# Changing an antibody Fv against a winged helix-turn-helix protein

Target, a winged helix-turn-helix domain-containing protein: MSNCETKVLSALKKGMRVTRKTAIQRGWCENLTATISDLRSKGYPIDTVTAKLPEGGSYTRYRLNQAAAS

Starting Fv, numbered sequentially along each chain: VH: QVQLVQSGAEVKETGESLNISCKVSGNSFTDYEISWVRQMPGNGLEWMGRIDPGKNNINYRPSFQGHVTISADKSTSTAYLQWRSLKASDTAMYYCAREGPLGSSSGYTFDPFDIWGQGTMVTVSS VL: EIVMTQSPLTLPVTPGAPASISCRSSQSLVDDDGDNDLDWYLQKPGQSPQLLIYLASKRYSGVPDRFSGSGSGTDFTLKISRVEAEDVGVYYCMQPMSYPDFGQGTRLEIK

In silico complex, binder last:
Amino acid sequence: MSNCETKVLSALKKGMRVTRKTAIQRGWCENLTATISDLRSKGYPIDTVTAKLPEGGSYTRYRLNQAAAS
Amino acid sequence: QVQLVQSGAEVKETGESLNISCKVSGNSFTDYEISWVRQMPGNGLEWMGRIDPGKNNINYRPSFQGHVTISADKSTSTAYLQWRSLKASDTAMYYCAREGPLGSSSGYTFDPFDIWGQGTMVTVSS
Amino acid sequence: EIVMTQSPLTLPVTPGAPASISCRSSQSLVDDDGDNDLDWYLQKPGQSPQLLIYLASKRYSGVPDRFSGSGSGTDFTLKISRVEAEDVGVYYCMQPMSYPDFGQGTRLEIK
Repeated sequence: MSNCETKVLSALKKGMRVTRKTAIQRGWCENLTATISDLRSKGYPIDTVTAKLPEGGSYTRYRLNQAAAS
Repeated sequence: QVQLVQSGAEVKETGESLNISCKVSGNSFTDYEISWVRQMPGNGLEWMGRIDPGKNNINYRPSFQGHVTISADKSTSTAYLQWRSLKASDTAMYYCAREGPLGSSSGYTFDPFDIWGQGTMVTVSS
Repeated sequence: EIVMTQSPLTLPVTPGAPASISCRSSQSLVDDDGDNDLDWYLQKPGQSPQLLIYLASKRYSGVPDRFSGSGSGTDFTLKISRVEAEDVGVYYCMQPMSYPDFGQGTRLEIK
């Protein structure tokens, strides 16, 4: 598991916000979308969430989903 | 007005199952996340987990994962907290709370809990 | 995961006097937009918790202006300019940046 994947997964497990801005500002990785795709391929249940900004527009964040598998 | 109305007090024995509820009225159930918070006798507040009913996204504090189950029923606008097998240490007051639309300017992890249920006292004896 | 430490744990106050409650976090609560993500709650005797302050300094609707929050980074303060009898209860700070962690609480008492 890459250093970026390790940091992103750790943040998700703590319930931290994980966005592209987060990953860049903290120096984790530049391509968060690819990292999330890789984690999903390894079986991690990660949801994409679209959130609204106060001034309009939207952004993408990620979080784990710990619901039982159907 | 938004209200979170919880099910009544429970007196149970160790090993029994339990399902307590939190019914939401006065807003769209799927628009807001519902958290469960535990308060053991004489102690402070402890976040247990939450559900986003619109996306069926559920998160648990690691110490509660596997010990409780959080769910929701959109047709009745009700969130649930469930135990398969109660322990004496589950004796506590349990609150549900809504993440309100007050979110940080960043719109990030957890919005403030602006509306709380009245609490459900659970007493577990051996 | 973030340890929230409040002081004092018990705060006896004369009616009409000011009160100050400290909350310290084990990690910075500054988010990516520069906001301080810290909330304050009051639990009055026999009641559910109620939101007082969010984003370190913003008063929730209906909260009297004698309540104010301040601080940044890891050090935060809740102040009551003139304590009233209705302010009795336990005050909790909470970090919402990750799975929420509450402080242990400060019990405000009238002496």

The structures and binding effects below, however plausible, are computed predictions rather than measurements.

## Heavy-chain E33D and G107S

Problem: Should I expect E33D with G107S to leave binding intact, or alter it?

Solution: Alter it, for the better, by prediction. Heavy-chain D33 keeps the salt bridge to target R63 despite being shorter. Heavy-chain 107 loses its backbone hydrogen bond to target Y59, while heavy-chain K55 gains a bond to the target T48 backbone. Neither change can be credited alone. This mutant becomes the parent sequence, the best design so far.

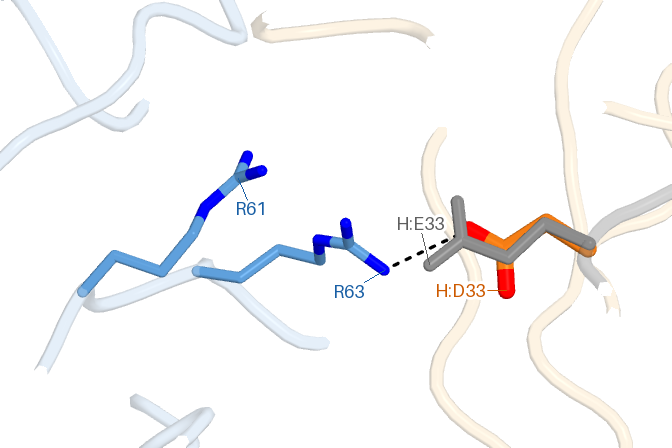
Heavy-chain E33D near target R61 and R63, with the old side chain gray, the new orange and target residues blue. Dashes in these pictures mark polar contacts in a single prediction; the text goes by what most predictions agree on, which may be fewer bonds.

## Heavy-chain G54K; light-chain D35N, D37L and M97L

Problem: Is predicted binding lower or higher after these four changes?

Solution: Higher. Light-chain 97 grazes target G15, M16 and R17 before and after, and the other positions make no lasting contact, so contacts do not explain the gain. All four changes carry forward.

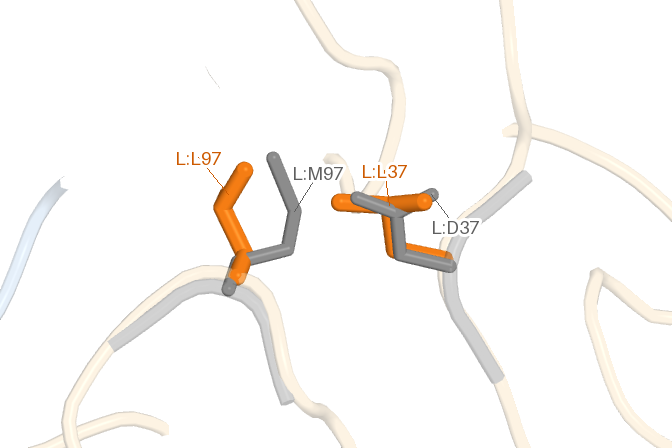
Light-chain M97L and D37L, with no target residue near enough to draw.

## Heavy-chain S106W; light-chain S98L

Problem: Would S106W with S98L disrupt binding?

Solution: Yes, predicted binding weakens. Both serines only skim the target, whereas heavy-chain W106 rests against target P54 and light-chain L98 against target M16. Added hydrophobic contact is apparently not enough here, and the parent sequence stays.

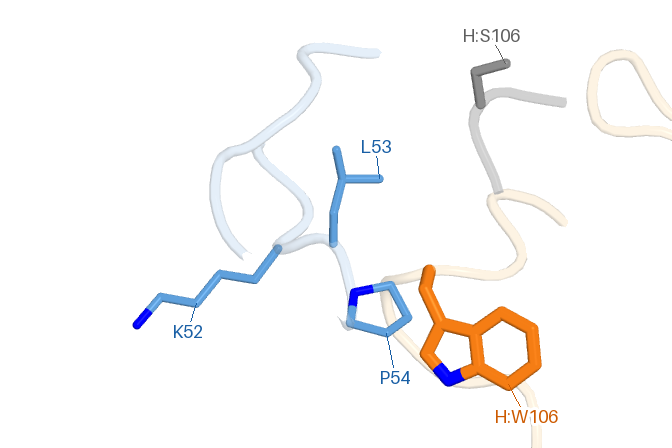
Heavy-chain S106W near target K52, L53 and P54, with the old binder laid onto the new pose.

## Heavy-chain N57S and Y108W

Problem: Does this mutant show enhanced affinity over the parent sequence?

Solution: No, predicted affinity is greatly diminished. Heavy-chain N57 hydrogen-bonds to target D47, R63 and the L64 backbone; serine keeps only the D47 bond, probably for lack of reach. Heavy-chain W108 gains a backbone bond to target R61, but heavy-chain Q65 loses its bond to target Q66. Neither change is kept.

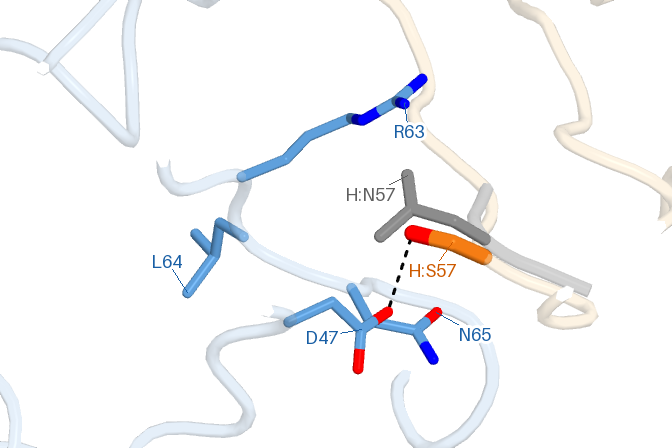
Heavy-chain N57S near target D47, R63, L64 and N65.

## Heavy-chain D33N, N59V and S106G; light-chain Y99D

Problem: If the parent sequence acquires these changes, which way would predicted binding move?

Solution: Steeply downward, most likely. The mutant cannot be placed reliably, so its contacts are unknown. The changes remove the heavy-chain D33 charge that pairs with target R63, the heavy-chain N59 amide that bonds to the target L64 backbone, and the light-chain Y99 ring beside target K13 to G15. Any could matter, and all four changes are dropped.

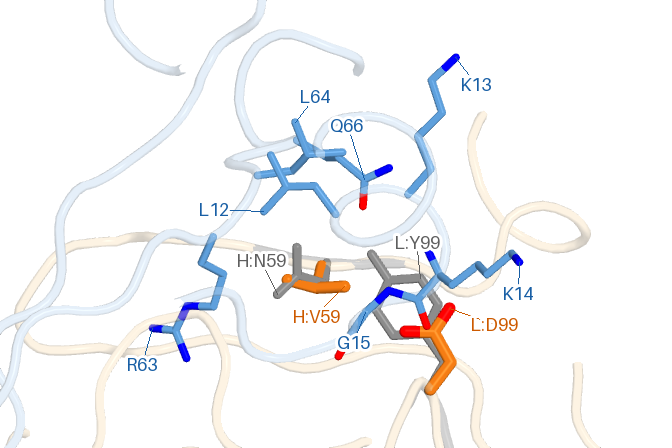
Light-chain Y99D and heavy-chain N59V, laid onto the earlier pose, near target L12 to G15, R63, L64 and Q66.

## Heavy-chain T109L; light-chain S98L

Problem: This mutant and the parent sequence bind about equally. True or false?

Solution: False; the mutant is predicted to bind worse. Heavy-chain T109 hydrogen-bonds to the target backbone at G15 and R17, whereas leucine has no hydroxyl and loses steady contact. New packing (light-chain L98 with target M16, heavy-chain Y108 and F110 with target L53 and R17) seemingly fails to compensate. The parent sequence stands.

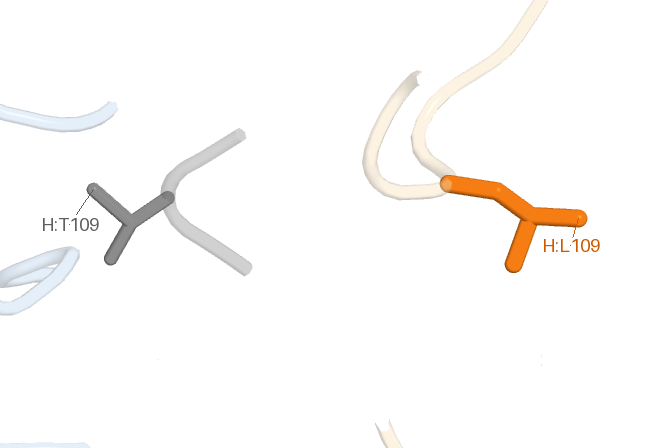
Heavy-chain T109L, with the old binder laid onto the new pose and no target residue near enough to draw.

## Heavy-chain Y108L; light-chain D32K

Problem: Should I expect Y108L with D32K to preserve binding, or alter it?

Solution: Alter it, much for the worse, by prediction. Light-chain D32 hydrogen-bonds to target T22 and pairs with target R26; lysine merely leans on target Q25. Reversing the charge near an arginine is a plausible cause. Heavy-chain 108 still brushes target R17, while heavy-chain N57 loses its packing against target R63. Both changes are discarded.

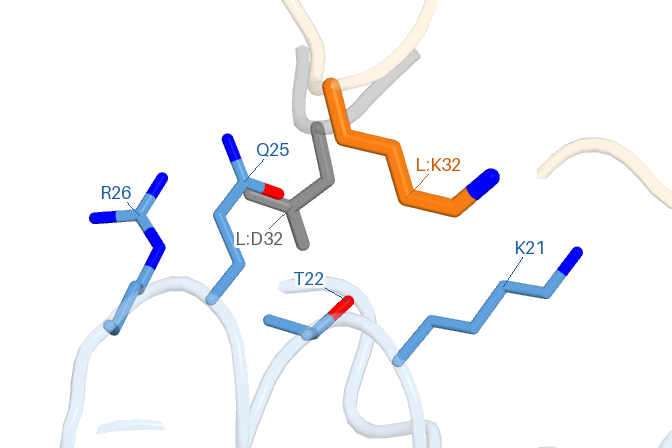
Light-chain D32K near target K21, T22, Q25 and R26.

## Heavy-chain D33Y, R50Y, S104D and T109S

Problem: Is predicted binding lower or higher after these four changes?

Solution: Far lower. No dependable pose emerges to explain it. Heavy-chain D33Y removes the acid paired with target R63, which may outweigh any relief from removing heavy-chain R50's positive charge near target R61 and R63. Nothing carries forward.

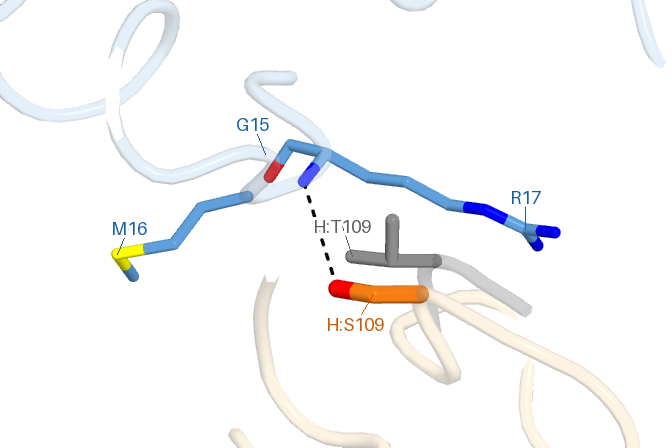
Heavy-chain T109S near target G15, M16 and R17.

## Heavy-chain D52N; light-chain S98E

Problem: Would D52N with S98E disrupt binding?

Solution: No, the pair enhances predicted binding. Heavy-chain 52 trades its salt bridge with target R63 for packing against target V49, which heavy-chain N57 now also meets. Heavy-chain D31 and Y32 gain contact with target K52. Light-chain E98 lies against target K14 and M16, which serine hardly reaches, and its charge may suit the lysine. Both changes enter the parent sequence, their separate effects unknown.

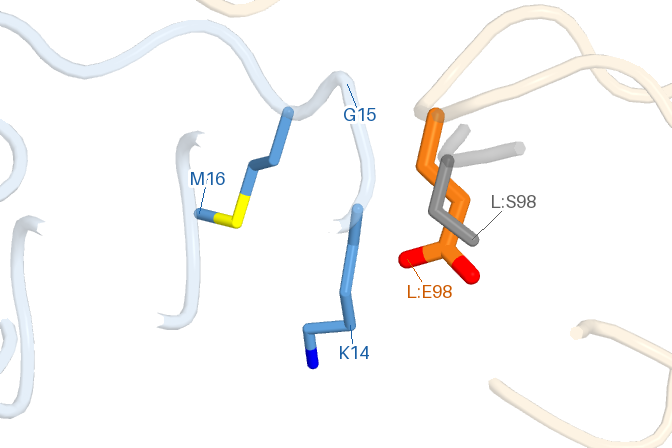
Light-chain S98E near target K14, G15 and M16.

## Heavy-chain Y32R, S107A and D111N; light-chain Y99W

Problem: Does this mutant show enhanced affinity over the parent sequence?

Solution: No, modelled affinity is diminished. Heavy-chain A107 and light-chain W99 add hydrogen bonds to target R17 and K13, respectively. However, heavy-chain 31, 32 and 111 lose touch with target K52, and packing against target V49 disappears. Repulsion between the new arginine and target K52 may contribute. The parent sequence stays.

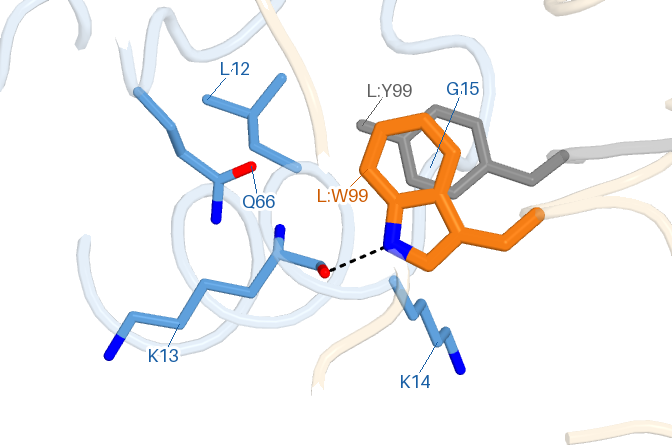
Light-chain Y99W near target L12 to G15 and Q66.

## Heavy-chain K55Y and Y108Q

Problem: If the parent sequence acquires K55Y and Y108Q, which way would predicted binding move?

Solution: Probably nowhere. Heavy-chain Y55 replaces glancing contacts with packing against target V49 and a hydrogen bond to target T50. Heavy-chain 108 retains its backbone bond to target R61. Contacts lost at heavy-chain Y32, N52 and N57 may cancel the gains. Neither change is adopted.

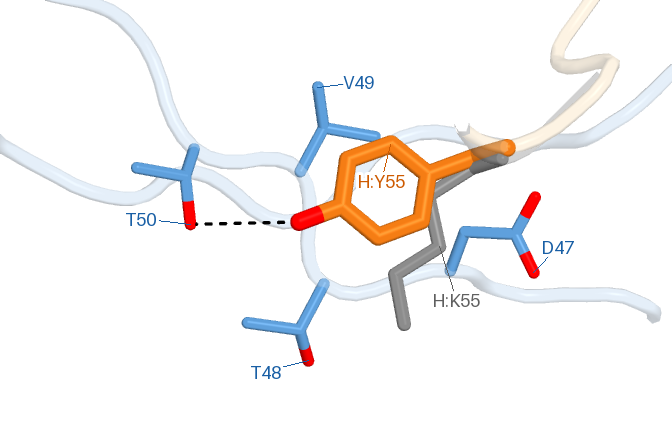
Heavy-chain K55Y near target D47 to T50.

## Heavy-chain P101E and Y108W

Problem: This mutant and the parent sequence bind about equally. True or false?

Solution: False; the mutant is expected to bind worse. Heavy-chain P101 sits against target K52, but glutamate finds no steady partner. Heavy-chain D31 and Y32 also leave that lysine, and heavy-chain N52 leaves target V49. Heavy-chain W108 preserves the backbone bond to target R61, so lost packing seems the likelier cause. Both changes are dropped.

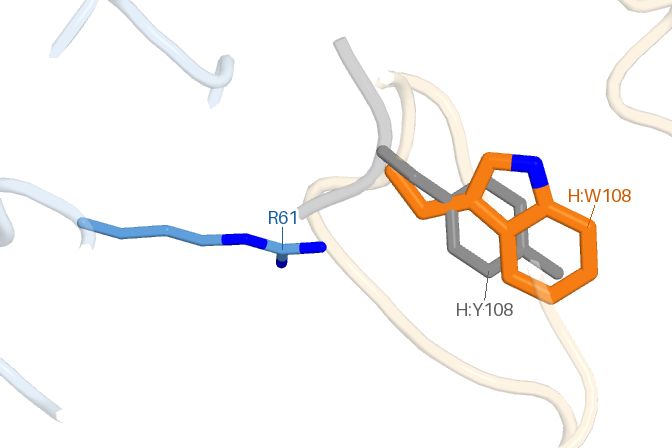
Heavy-chain Y108W near target R61.

## Heavy-chain N57E and T109P

Problem: Should I expect N57E with T109P to leave binding intact, or alter it?

Solution: Alter it, with a large predicted loss. Heavy-chain E57 forms a salt bridge with target R63, but gives up asparagine's hydrogen-bond network and brings negative charge beside target D47. Heavy-chain P109, lacking both hydroxyl and backbone NH, loses the bonds to target G15 and R61. The parent sequence stands.

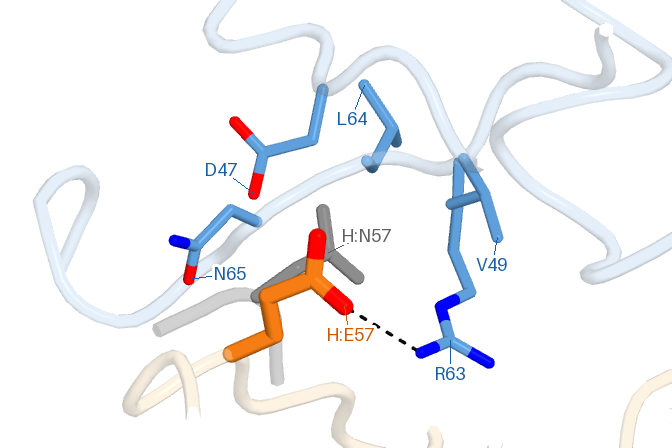
Heavy-chain N57E near target D47, V49 and R63 to N65.

## Heavy-chain N57L and T109V

Problem: Is computed binding lower or higher after N57L with T109V?

Solution: Much lower. Heavy-chain L57 still touches target D47, R63 and N65, and heavy-chain V109 still touches target M16 and R17, but both positions lose their hydrogen bonds. Since side-chain sizes are similar, polarity probably matters at one or both sites. Neither change is kept.

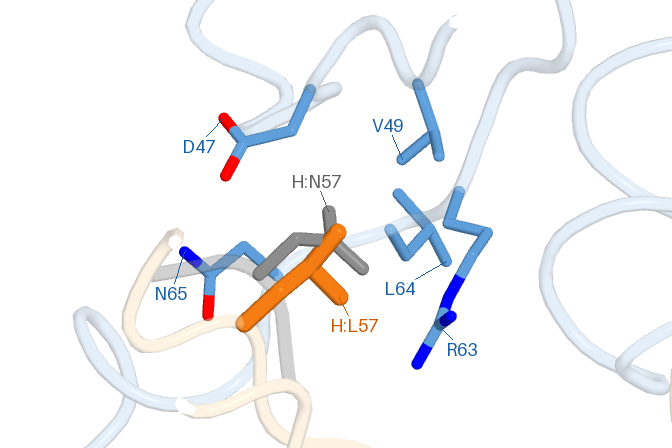
Heavy-chain N57L near target D47, V49 and R63 to N65.

## Heavy-chain T109R; light-chain Y99Q

Problem: Would T109R with Y99Q disrupt binding?

Solution: Yes, severely, by prediction. Heavy-chain R109 keeps its backbone bond to target R61 but loses target G15, M16 and R17, perhaps being too long and positive for this site. Light-chain Q99 holds target K14 but loses target G15, and neighboring heavy-chain loop contacts rearrange. The parent sequence stays.

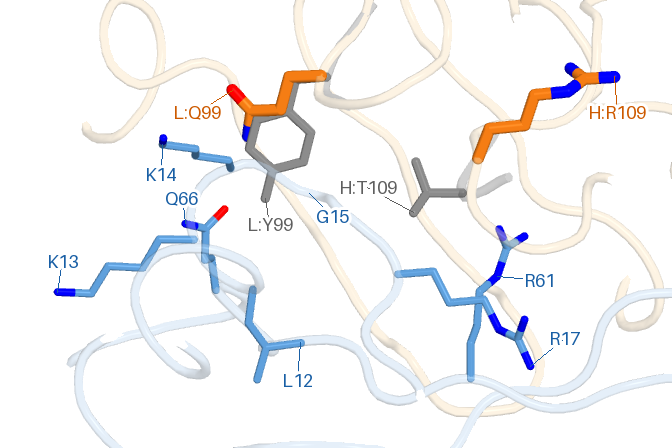
Light-chain Y99Q and heavy-chain T109R near target L12 to G15, R17, R61 and Q66.

## What the predictions favor

The best design overall: VH: QVQLVQSGAEVKETGESLNISCKVSGNSFTDYDISWVRQMPGNGLEWMGRINPKKNNINYRPSFQGHVTISADKSTSTAYLQWRSLKASDTAMYYCAREGPLGSSSSYTFDPFDIWGQGTMVTVSS VL: EIVMTQSPLTLPVTPGAPASISCRSSQSLVDDDGNNLLDWYLQKPGQSPQLLIYLASKRYSGVPDRFSGSGSGTDFTLKISRVEAEDVGVYYCMQPLEYPDFGQGTRLEIK

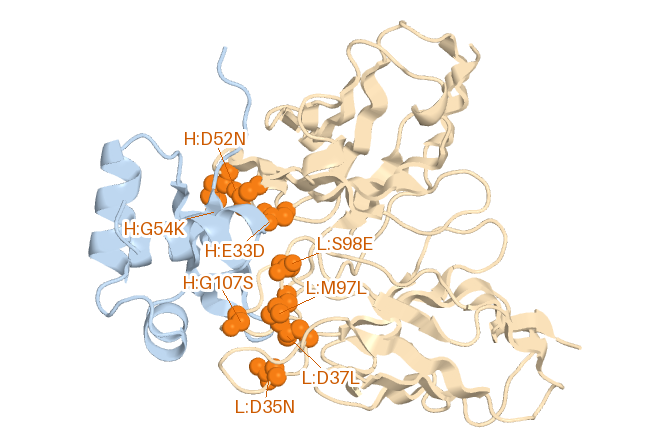
The final complex, with the target pale blue, the binder pale orange and side chains that differ from the start as orange spheres.

This design carries heavy-chain E33D, D52N, G54K and G107S with light-chain D35N, D37L, M97L and S98E, and is predicted to bind far better than the start. Every mutant combines changes, so preferences at single positions are inferences.

The predictions favor compact hydrogen-bonding side chains: heavy-chain N57 for target D47, R63 and L64, and heavy-chain T109 for the target G15 to R17 loop. Backbone bonds from heavy-chain N56, I58 and Y60 hold target N65 and Q66.

They also favor well-placed acids: heavy-chain D33 by target R63, and light-chain D32, D33 and E98 by target R26, K21 and K14, respectively. Packing is worth preserving where heavy-chain Y32 and P101 meet target K52, and where light-chain Y99 meets target K14 and G15.

They disfavor replacing heavy-chain N57 or T109, neutralizing heavy-chain D33, reversing the charge of light-chain D32, and adding hydrophobic bulk merely to gain contact.